# Mutations at a nanobody interface with ParE

The binder, a nanobody, covered a mostly helical surface of the plasmid stabilization system protein ParE from Cyclobacteriaceae, where aromatic and aliphatic side chains lay among charged ones. All structures and binding outcomes described here were computed, and none was measured.

Target sequence: MDERVIWTDEAEDQFFNVLDYWKNRTQSYSYPIKIKEELDQRILFILENPLIGKESEIPGVRSLNFLKYFKIIYGIYKGQLVILNFWDMRQDPEGNPFS

Starting binder: QVQLQESGGGLVQAGGSLRLSCAASGRTSTLYVMGWFRQAPGKEREFVAAINVRSGSTKYVDSVKGRFTISRDNSKNTVYLEMNSLKPEDTAVYYCGASIFPYRRAGDPDYYVYWGQGTQVTVSS

The two are predicted to dock like this:
Amino acid sequence: MDERVIWTDEAEDQFFNVLDYWKNRTQSYSYPIKIKEELDQRILFILENPLIGKESEIPGVRSLNFLKYFKIIYGIYKGQLVILNFWDMRQDPEGNPFS
Amino acid sequence: QVQLQESGGGLVQAGGSLRLSCAASGRTSTLYVMGWFRQAPGKEREFVAAINVRSGSTKYVDSVKGRFTISRDNSKNTVYLEMNSLKPEDTAVYYCGASIFPYRRAGDPDYYVYWGQGTQVTVSS
Repeated sequence: MDERVIWTDEAEDQFFNVLDYWKNRTQSYSYPIKIKEELDQRILFILENPLIGKESEIPGVRSLNFLKYFKIIYGIYKGQLVILNFWDMRQDPEGNPFS
Repeated sequence: QVQLQESGGGLVQAGGSLRLSCAASGRTSTLYVMGWFRQAPGKEREFVAAINVRSGSTKYVDSVKGRFTISRDNSKNTVYLEMNSLKPEDTAVYYCGASIFPYRRAGDPDYYVYWGQGTQVTVSS
């Protein structure tokens, strides 16, 4: 993983929980792998194109959707990409302060 | 996807040493964890050691602490298990596993997506 990418503990927990949910619901690693691969590709796009995501009402905080249902909340601070939140919009729409 | 290939197993006398290698190929950039498990005849597959492939953080089962060291080659997608002070009870087929899940369940084989074919380690008196 790129040293320019930092995950908050909250974001990493959210990512684990999404992968774990789909692993158990589908009884397969196929969808978890797809989520992980697409996430990695989106992170690379953000690193190369920092303005690609939608700017939020909180200054310096942006979001990007992928695979229709997943949202990355992030900021760029002193040249580093900080992943602030990650969630599946199908599972907890009321819990996301950035929707 | 990811393919894993173990090597370095063999027959060794008690008190001896072996170094196992696990070479990962394919889409290895998706991996969070690589680890070693072992299975003796008639027993369940047992966690041995794991490494977070980004931070280098490691975890070991208590029975191998101080004797085994897991490490990763900075320039290659290869993980090693240095096994010292080997005992007959270390005899097993050793499997390399890899996971896309964040480093939380490194000791749980159900969170390892990819597995190698295994390499036999036999420790004799």

Numbering is sequential along each chain and follows no antibody scheme. Each step mutated the reference, meaning the best binder up to that point.

## Step 1: Asp110Tyr

Asp110, in the binder's CDR3 loop, formed a salt bridge with target Lys23 and a backbone hydrogen bond to target Tyr29. When tyrosine was introduced, predicted binding weakened sharply. The variant could not be placed reliably on the target, leaving the cause uncertain, although a rigid ring may have fitted poorly here.

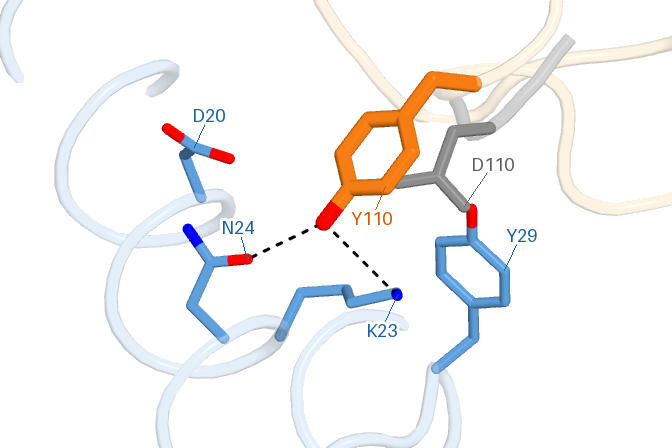
Asp110Tyr near target Asp20, Lys23, Asn24 and Tyr29, with the old side chain gray, the new one orange and target residues blue. In every panel, a dashed line is a polar contact in that particular model; the text counts only contacts that most of the models share.

## Step 2: Phe101Met

Phe101 in CDR3 lay against target Phe16, Leu19, Lys23 and Tyr29. With methionine, predicted binding fell steeply. No dependable binding arrangement emerged, suggesting that a flexible hydrophobic chain could not replace the flat ring.

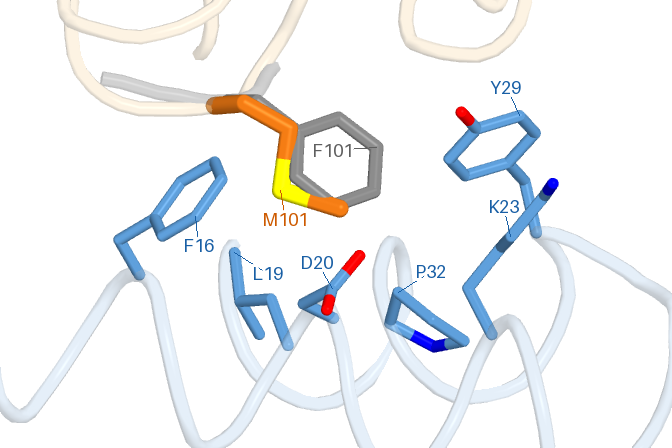
Phe101Met among target Phe16, Leu19, Asp20, Lys23, Tyr29 and Pro32.

## Step 3: Arg105Gly

Arg105 in CDR3 rested against target Phe16. The glycine variant was predicted to bind more strongly and became the reference. Gly105 only grazed Phe16, so the gain may have come from removing bulk or freeing the loop backbone.

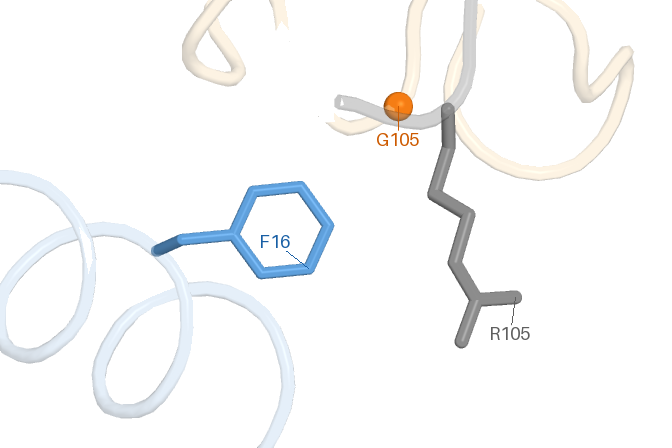
Arg105Gly beside target Phe16.

## Step 4: Arg104Glu

Arg104 in CDR3 formed a salt bridge with target Asp13, hydrogen-bonded to target Asn17 and contacted target Phe16. The mutation was a large predicted setback. Glutamate kept the Phe16 contact but lost both polar interactions and put a negative charge near Asp13, probably turning attraction into repulsion.

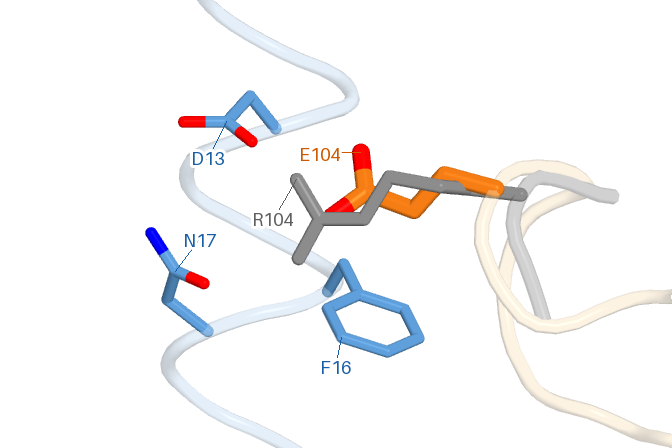
Arg104Glu near target Asp13, Phe16 and Asn17.

## Step 5: Arg54Asn + Tyr103Ser + Asp110Ser

In the reference, Arg54 in CDR2 paired with target Asp40 but also sat near the like charge of target Lys36. Tyr103 in CDR3 had no stable target contact, and Asp110 engaged target Lys23 and Tyr29. When all three mutations were introduced, predicted binding improved, and they were carried forward.

Asn54 lay against target Met1, Ser103 remained out of steady contact, and Ser110 kept the backbone bond to Tyr29. The salt bridges to Asp40 and Lys23 were both lost. Relief of repulsion near Lys36 may have helped, but no mutation could be credited individually.

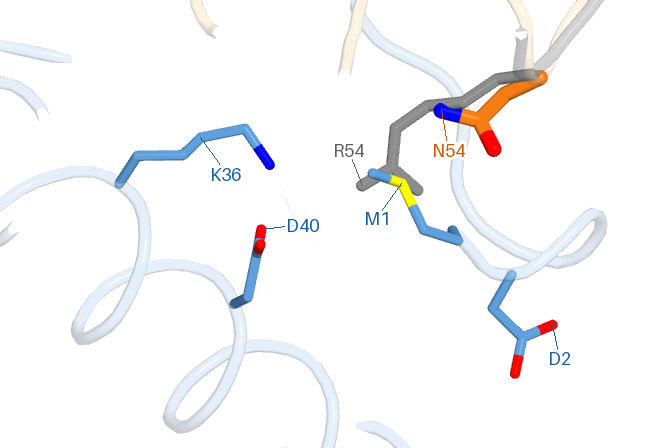
Arg54Asn near target Met1, Asp2, Lys36 and Asp40.

## Step 6: Tyr32Trp

Tyr32 in CDR1 contacted target Glu12 and Phe15 and hydrogen-bonded to Glu12. With tryptophan, predicted binding rose, and this variant became the reference. Trp32 lost the hydrogen bond but still touched both residues and also reached target Met1, Trp7 and Lys36. The larger ring probably covered this patch more fully.

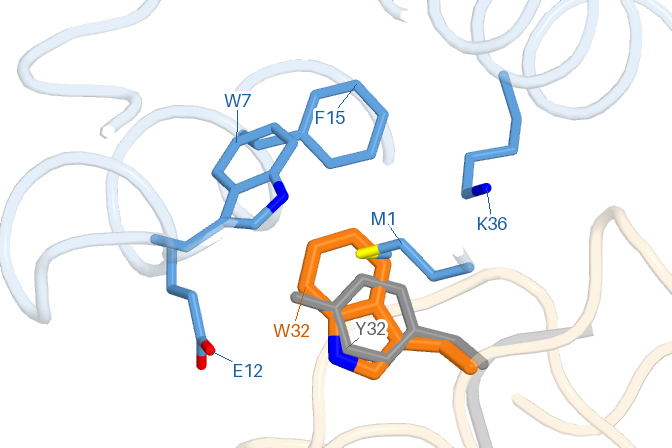
Tyr32Trp among target Met1, Trp7, Glu12, Phe15 and Lys36.

## Step 7: Asn54Gln

Binder Asn54 touched target Met1 and hydrogen-bonded to its backbone. The glutamine variant was predicted to bind about as strongly as the reference, which was retained. Gln54 kept the contact without the hydrogen bond, suggesting that the bond contributed little.

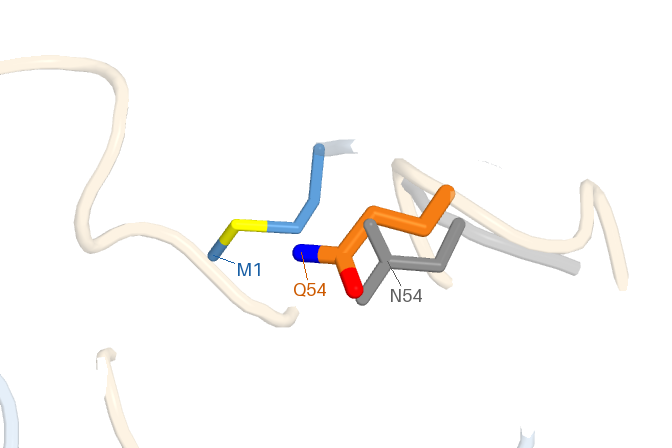
Asn54Gln beside target Met1.

## Step 8: Asn54Lys + Arg104Gly + Tyr112His

Binder Asn54 engaged target Met1, Arg104 contacted target Asp13 and Phe16, and Tyr112 in CDR3 brushed target Tyr29. Overall, this combination was a predicted setback.

Lys54 still touched Met1 but lost the hydrogen bond and brought positive charge near target Lys36. Gly104 gave up the Asp13 salt bridge and most of the Phe16 contact. His112 stayed marginal, while binder Phe101 gained contact with target Asp20. Either change in charge could have contributed to the decline.

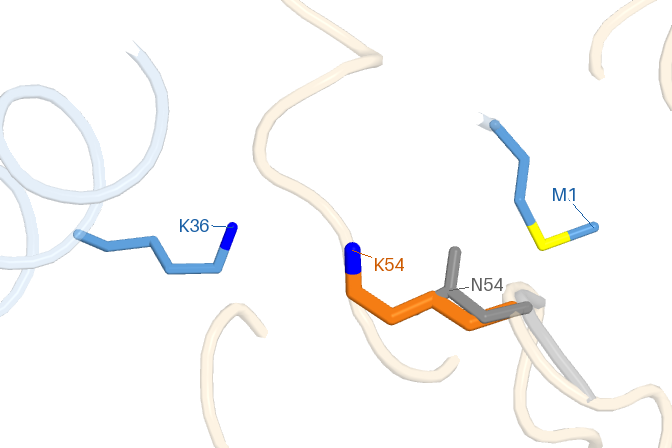
Asn54Lys near target Met1 and Lys36.

## Step 9: Tyr111Glu

Tyr111 in CDR3 lay against target Phe16, Asp20 and Lys23 and hydrogen-bonded to Asp20. When glutamate was introduced, predicted binding weakened greatly. Glu111 lost these interactions and only skimmed target Tyr29. An acid was probably a poor substitute for a ring that offered both nonpolar surface and a hydroxyl donor to Asp20.

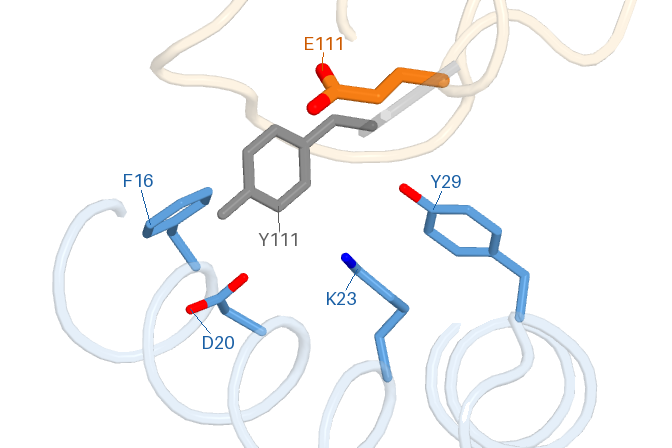
Tyr111Glu near target Phe16, Asp20, Lys23 and Tyr29.

## Step 10: Phe101Ile

Binder Phe101 spanned target Phe16, Leu19, Lys23 and Tyr29. With isoleucine, predicted binding dropped far below that of the reference. Ile101 no longer reached Lys23, and binder Tyr111 lost its contact with that residue too. As with methionine, hydrophobicity alone appeared insufficient without the ring's shape.

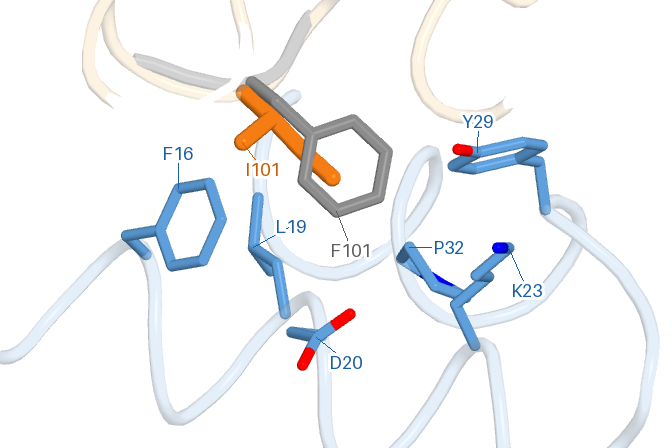
Phe101Ile among target Phe16, Leu19, Asp20, Lys23, Tyr29 and Pro32.

## Step 11: Tyr114Phe

Tyr114 in CDR3 made only slight contact with target Ile33. The variant was predicted to bind about as well as the reference and was not adopted. Phe114 was equally peripheral, so the hydroxyl seemed dispensable. Elsewhere, the hydrogen bond from binder Asn54 to target Met1 disappeared without evident cost.

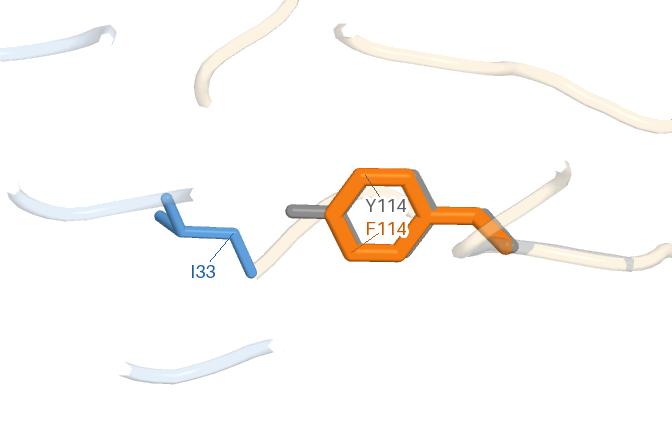
Tyr114Phe beside target Ile33.

## Step 12: Gly105Tyr

Binder Gly105 grazed target Phe16. In the prediction, tyrosine here was a setback. It restored fuller contact with Phe16, like that of the original arginine. Both large residues fared worse than glycine, suggesting that room or backbone freedom mattered more than this contact.

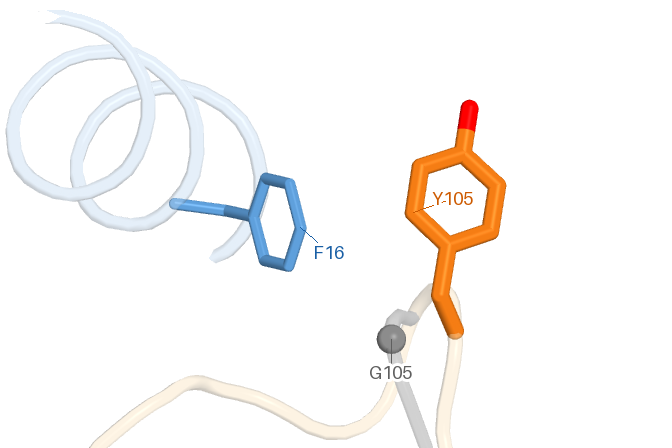
Gly105Tyr beside target Phe16.

## Step 13: Tyr112Leu

Binder Tyr112 lay at the fringe of target Tyr29. When leucine was introduced, predicted binding stayed about the same, as did the reference. Leu112 also scarcely reached Tyr29, which probably explained the tolerance. Binder Phe101 gained contact with target Asp20, with no clear benefit.

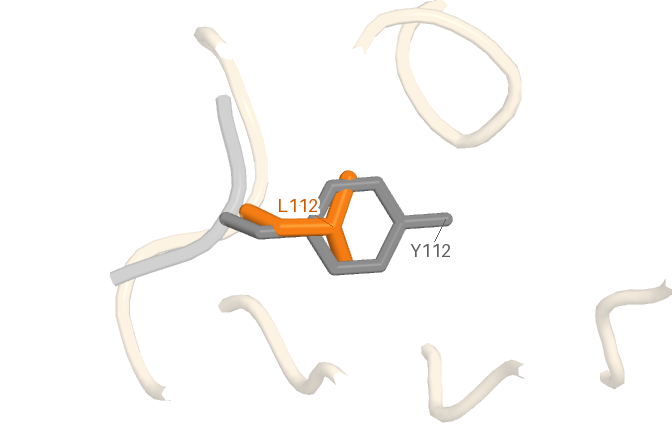
Tyr112Leu, with no target residue close enough to be drawn.

## Step 14: Pro102Phe + Arg104Phe + Tyr111Lys

Pro102 in CDR3 rested on target Phe15 and Phe16. Binder Arg104 and Tyr111 also touched Phe16 and bonded to target Asp13 and Asp20, respectively. With these three mutations, predicted binding fell sharply. The model gave no trustworthy complex. Altering so much around Phe16 probably disrupted the loop's fit, although the individual effects could not be separated.

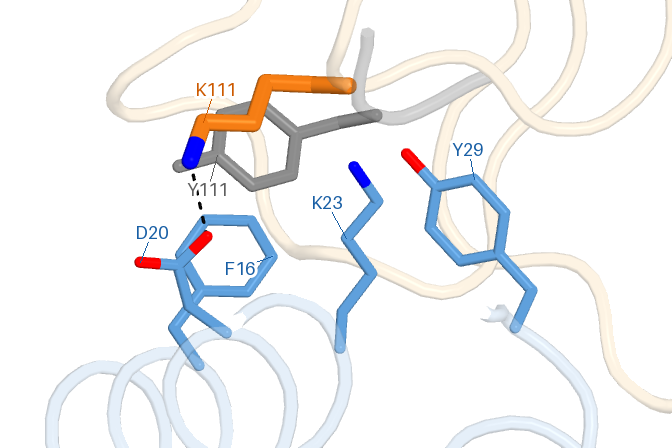
Tyr111Lys near target Phe16, Asp20, Lys23 and Tyr29.

## Step 15: Ser29Asn

Ser29 in CDR1 made glancing contact with target Met1, Lys36 and Asp40. The asparagine variant was predicted to bind about as strongly as the reference and was not kept. Its contacts were just as faint, consistent with an edge position that accepted either small polar residue.

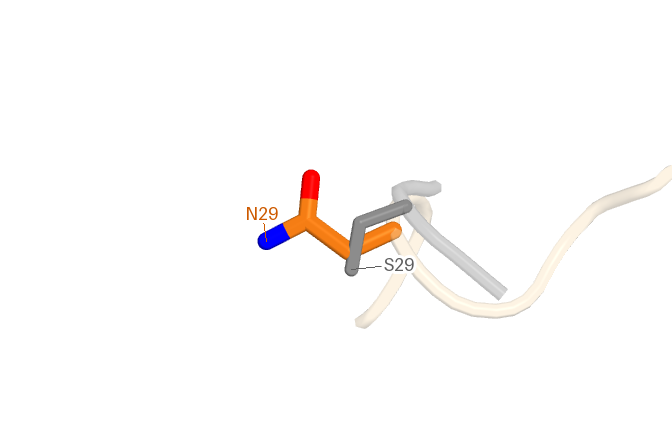
Ser29Asn, with no target residue near enough to be shown.

## Step 16: Ile100Val + Ser103Gly + Ser110Asp

Ile100 in CDR3 contacted target Leu19, Pro32, Ile33 and Lys36. Binder Ser103 had no lasting contact, and Ser110 made the backbone bond to target Tyr29. Taken together, the mutations were a predicted setback.

The shorter Val100 lost Leu19 and Pro32, Gly103 brushed target Glu12, and binder Trp32 lost target Met1. Asp110 kept the backbone bond and restored the salt bridge to target Lys23. Reduced nonpolar contact may have outweighed that gain, but no single cause was isolated.

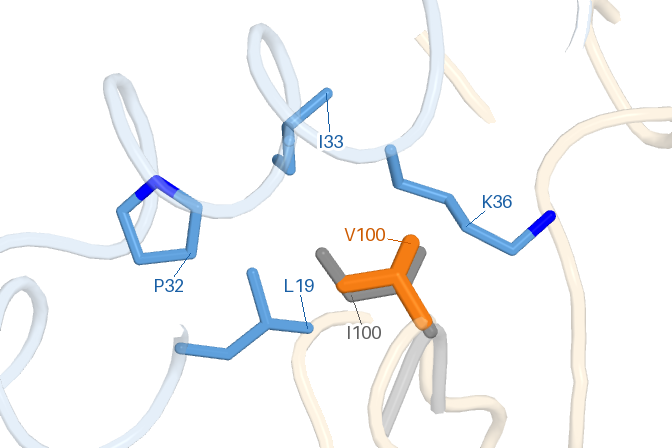
Ile100Val among target Leu19, Pro32, Ile33 and Lys36.

## Step 17: Ser110Arg

Binder Ser110 engaged target Tyr29 through a backbone hydrogen bond. When arginine was introduced, predicted binding hardly changed, and serine was retained. The bond persisted, and binder Phe101 gained contact with target Asp20. The position thus seemed to need no particular charge, and it accepted a long flexible chain where a tyrosine ring had earlier fared badly.

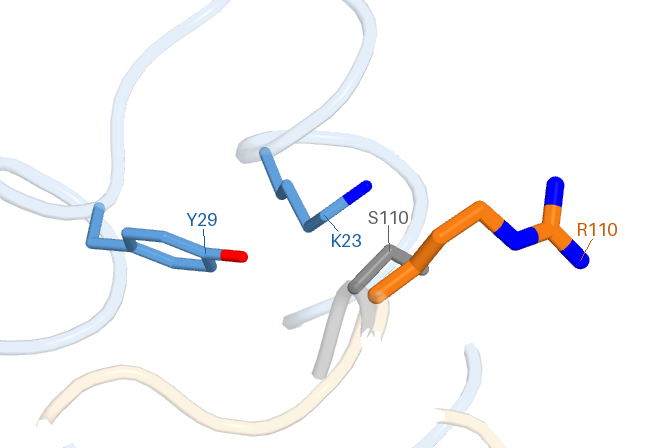
Ser110Arg near target Lys23 and Tyr29.

## Step 18: Phe101Val + Val113Ile + Tyr114Arg

Binder Phe101 sat among target Phe16, Leu19, Lys23 and Tyr29. Val113 in CDR3 contacted target Tyr29 and Ile33, and Tyr114 just reached Ile33. With this combination, predicted binding declined steeply.

Val101 kept only Phe16 and Leu19, and binder Tyr111 again lost Lys23. Ile113 preserved the valine's contacts, while Arg114 made no stable ones. Given the earlier single mutations, loss of the ring at 101 was the likeliest cause, though it was not isolated here.

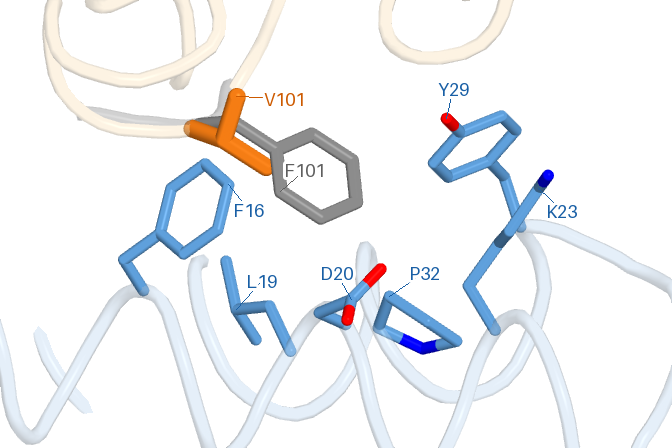
Phe101Val among target Phe16, Leu19, Asp20, Lys23, Tyr29 and Pro32.

## The final design

The best design was the reference established in step 6, carrying Tyr32Trp + Arg54Asn + Tyr103Ser + Arg105Gly + Asp110Ser. It was predicted to bind far better than the starting binder, with a confidently modelled interface.

Final binder: QVQLQESGGGLVQAGGSLRLSCAASGRTSTLWVMGWFRQAPGKEREFVAAINVNSGSTKYVDSVKGRFTISRDNSKNTVYLEMNSLKPEDTAVYYCGASIFPSRGAGDPSYYVYWGQGTQVTVSS

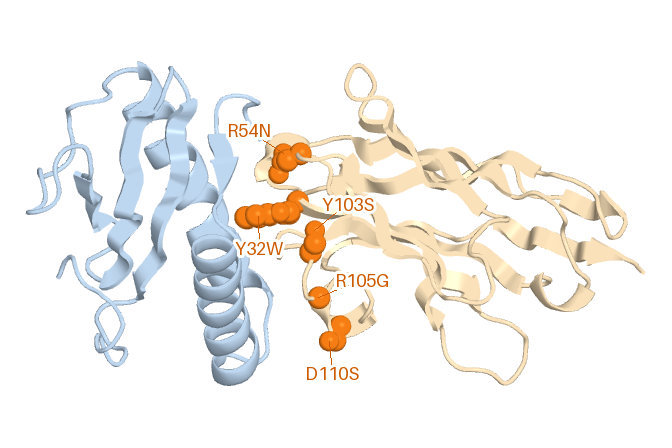
The final complex, with the target pale blue, the binder pale orange and the side chains that differ from the start shown as orange spheres.

## What the target wants from a binder

The predictions favored a CDR3 that surrounded target Phe16 and reached along the helices to target Tyr29 and Ile33. This called for phenylalanine at binder position 101, tyrosine at 111 to bond with target Asp20, and arginine at 104 to pair with target Asp13. Binder Ile100, Pro102 and Val113 supplied further nonpolar contact, although they were changed only in combinations.

In CDR1, the predictions favored tryptophan at 32, against target Trp7 and Phe15. Binder Arg27, paired with target Glu37, and Thr30, bonded to target Lys36, were never varied. Glycine was preferred at binder position 105, and a neutral amide suited 54. Serine or arginine at 110 preserved the backbone bond to target Tyr29, while binder positions 29, 112 and 114 tolerated the single substitutions tried.

The predictions disfavored nonaromatic residues at 101, acids at 104 or 111, bulky side chains at 105, tyrosine at 110 and, less certainly, positive charge at 54 near target Lys36.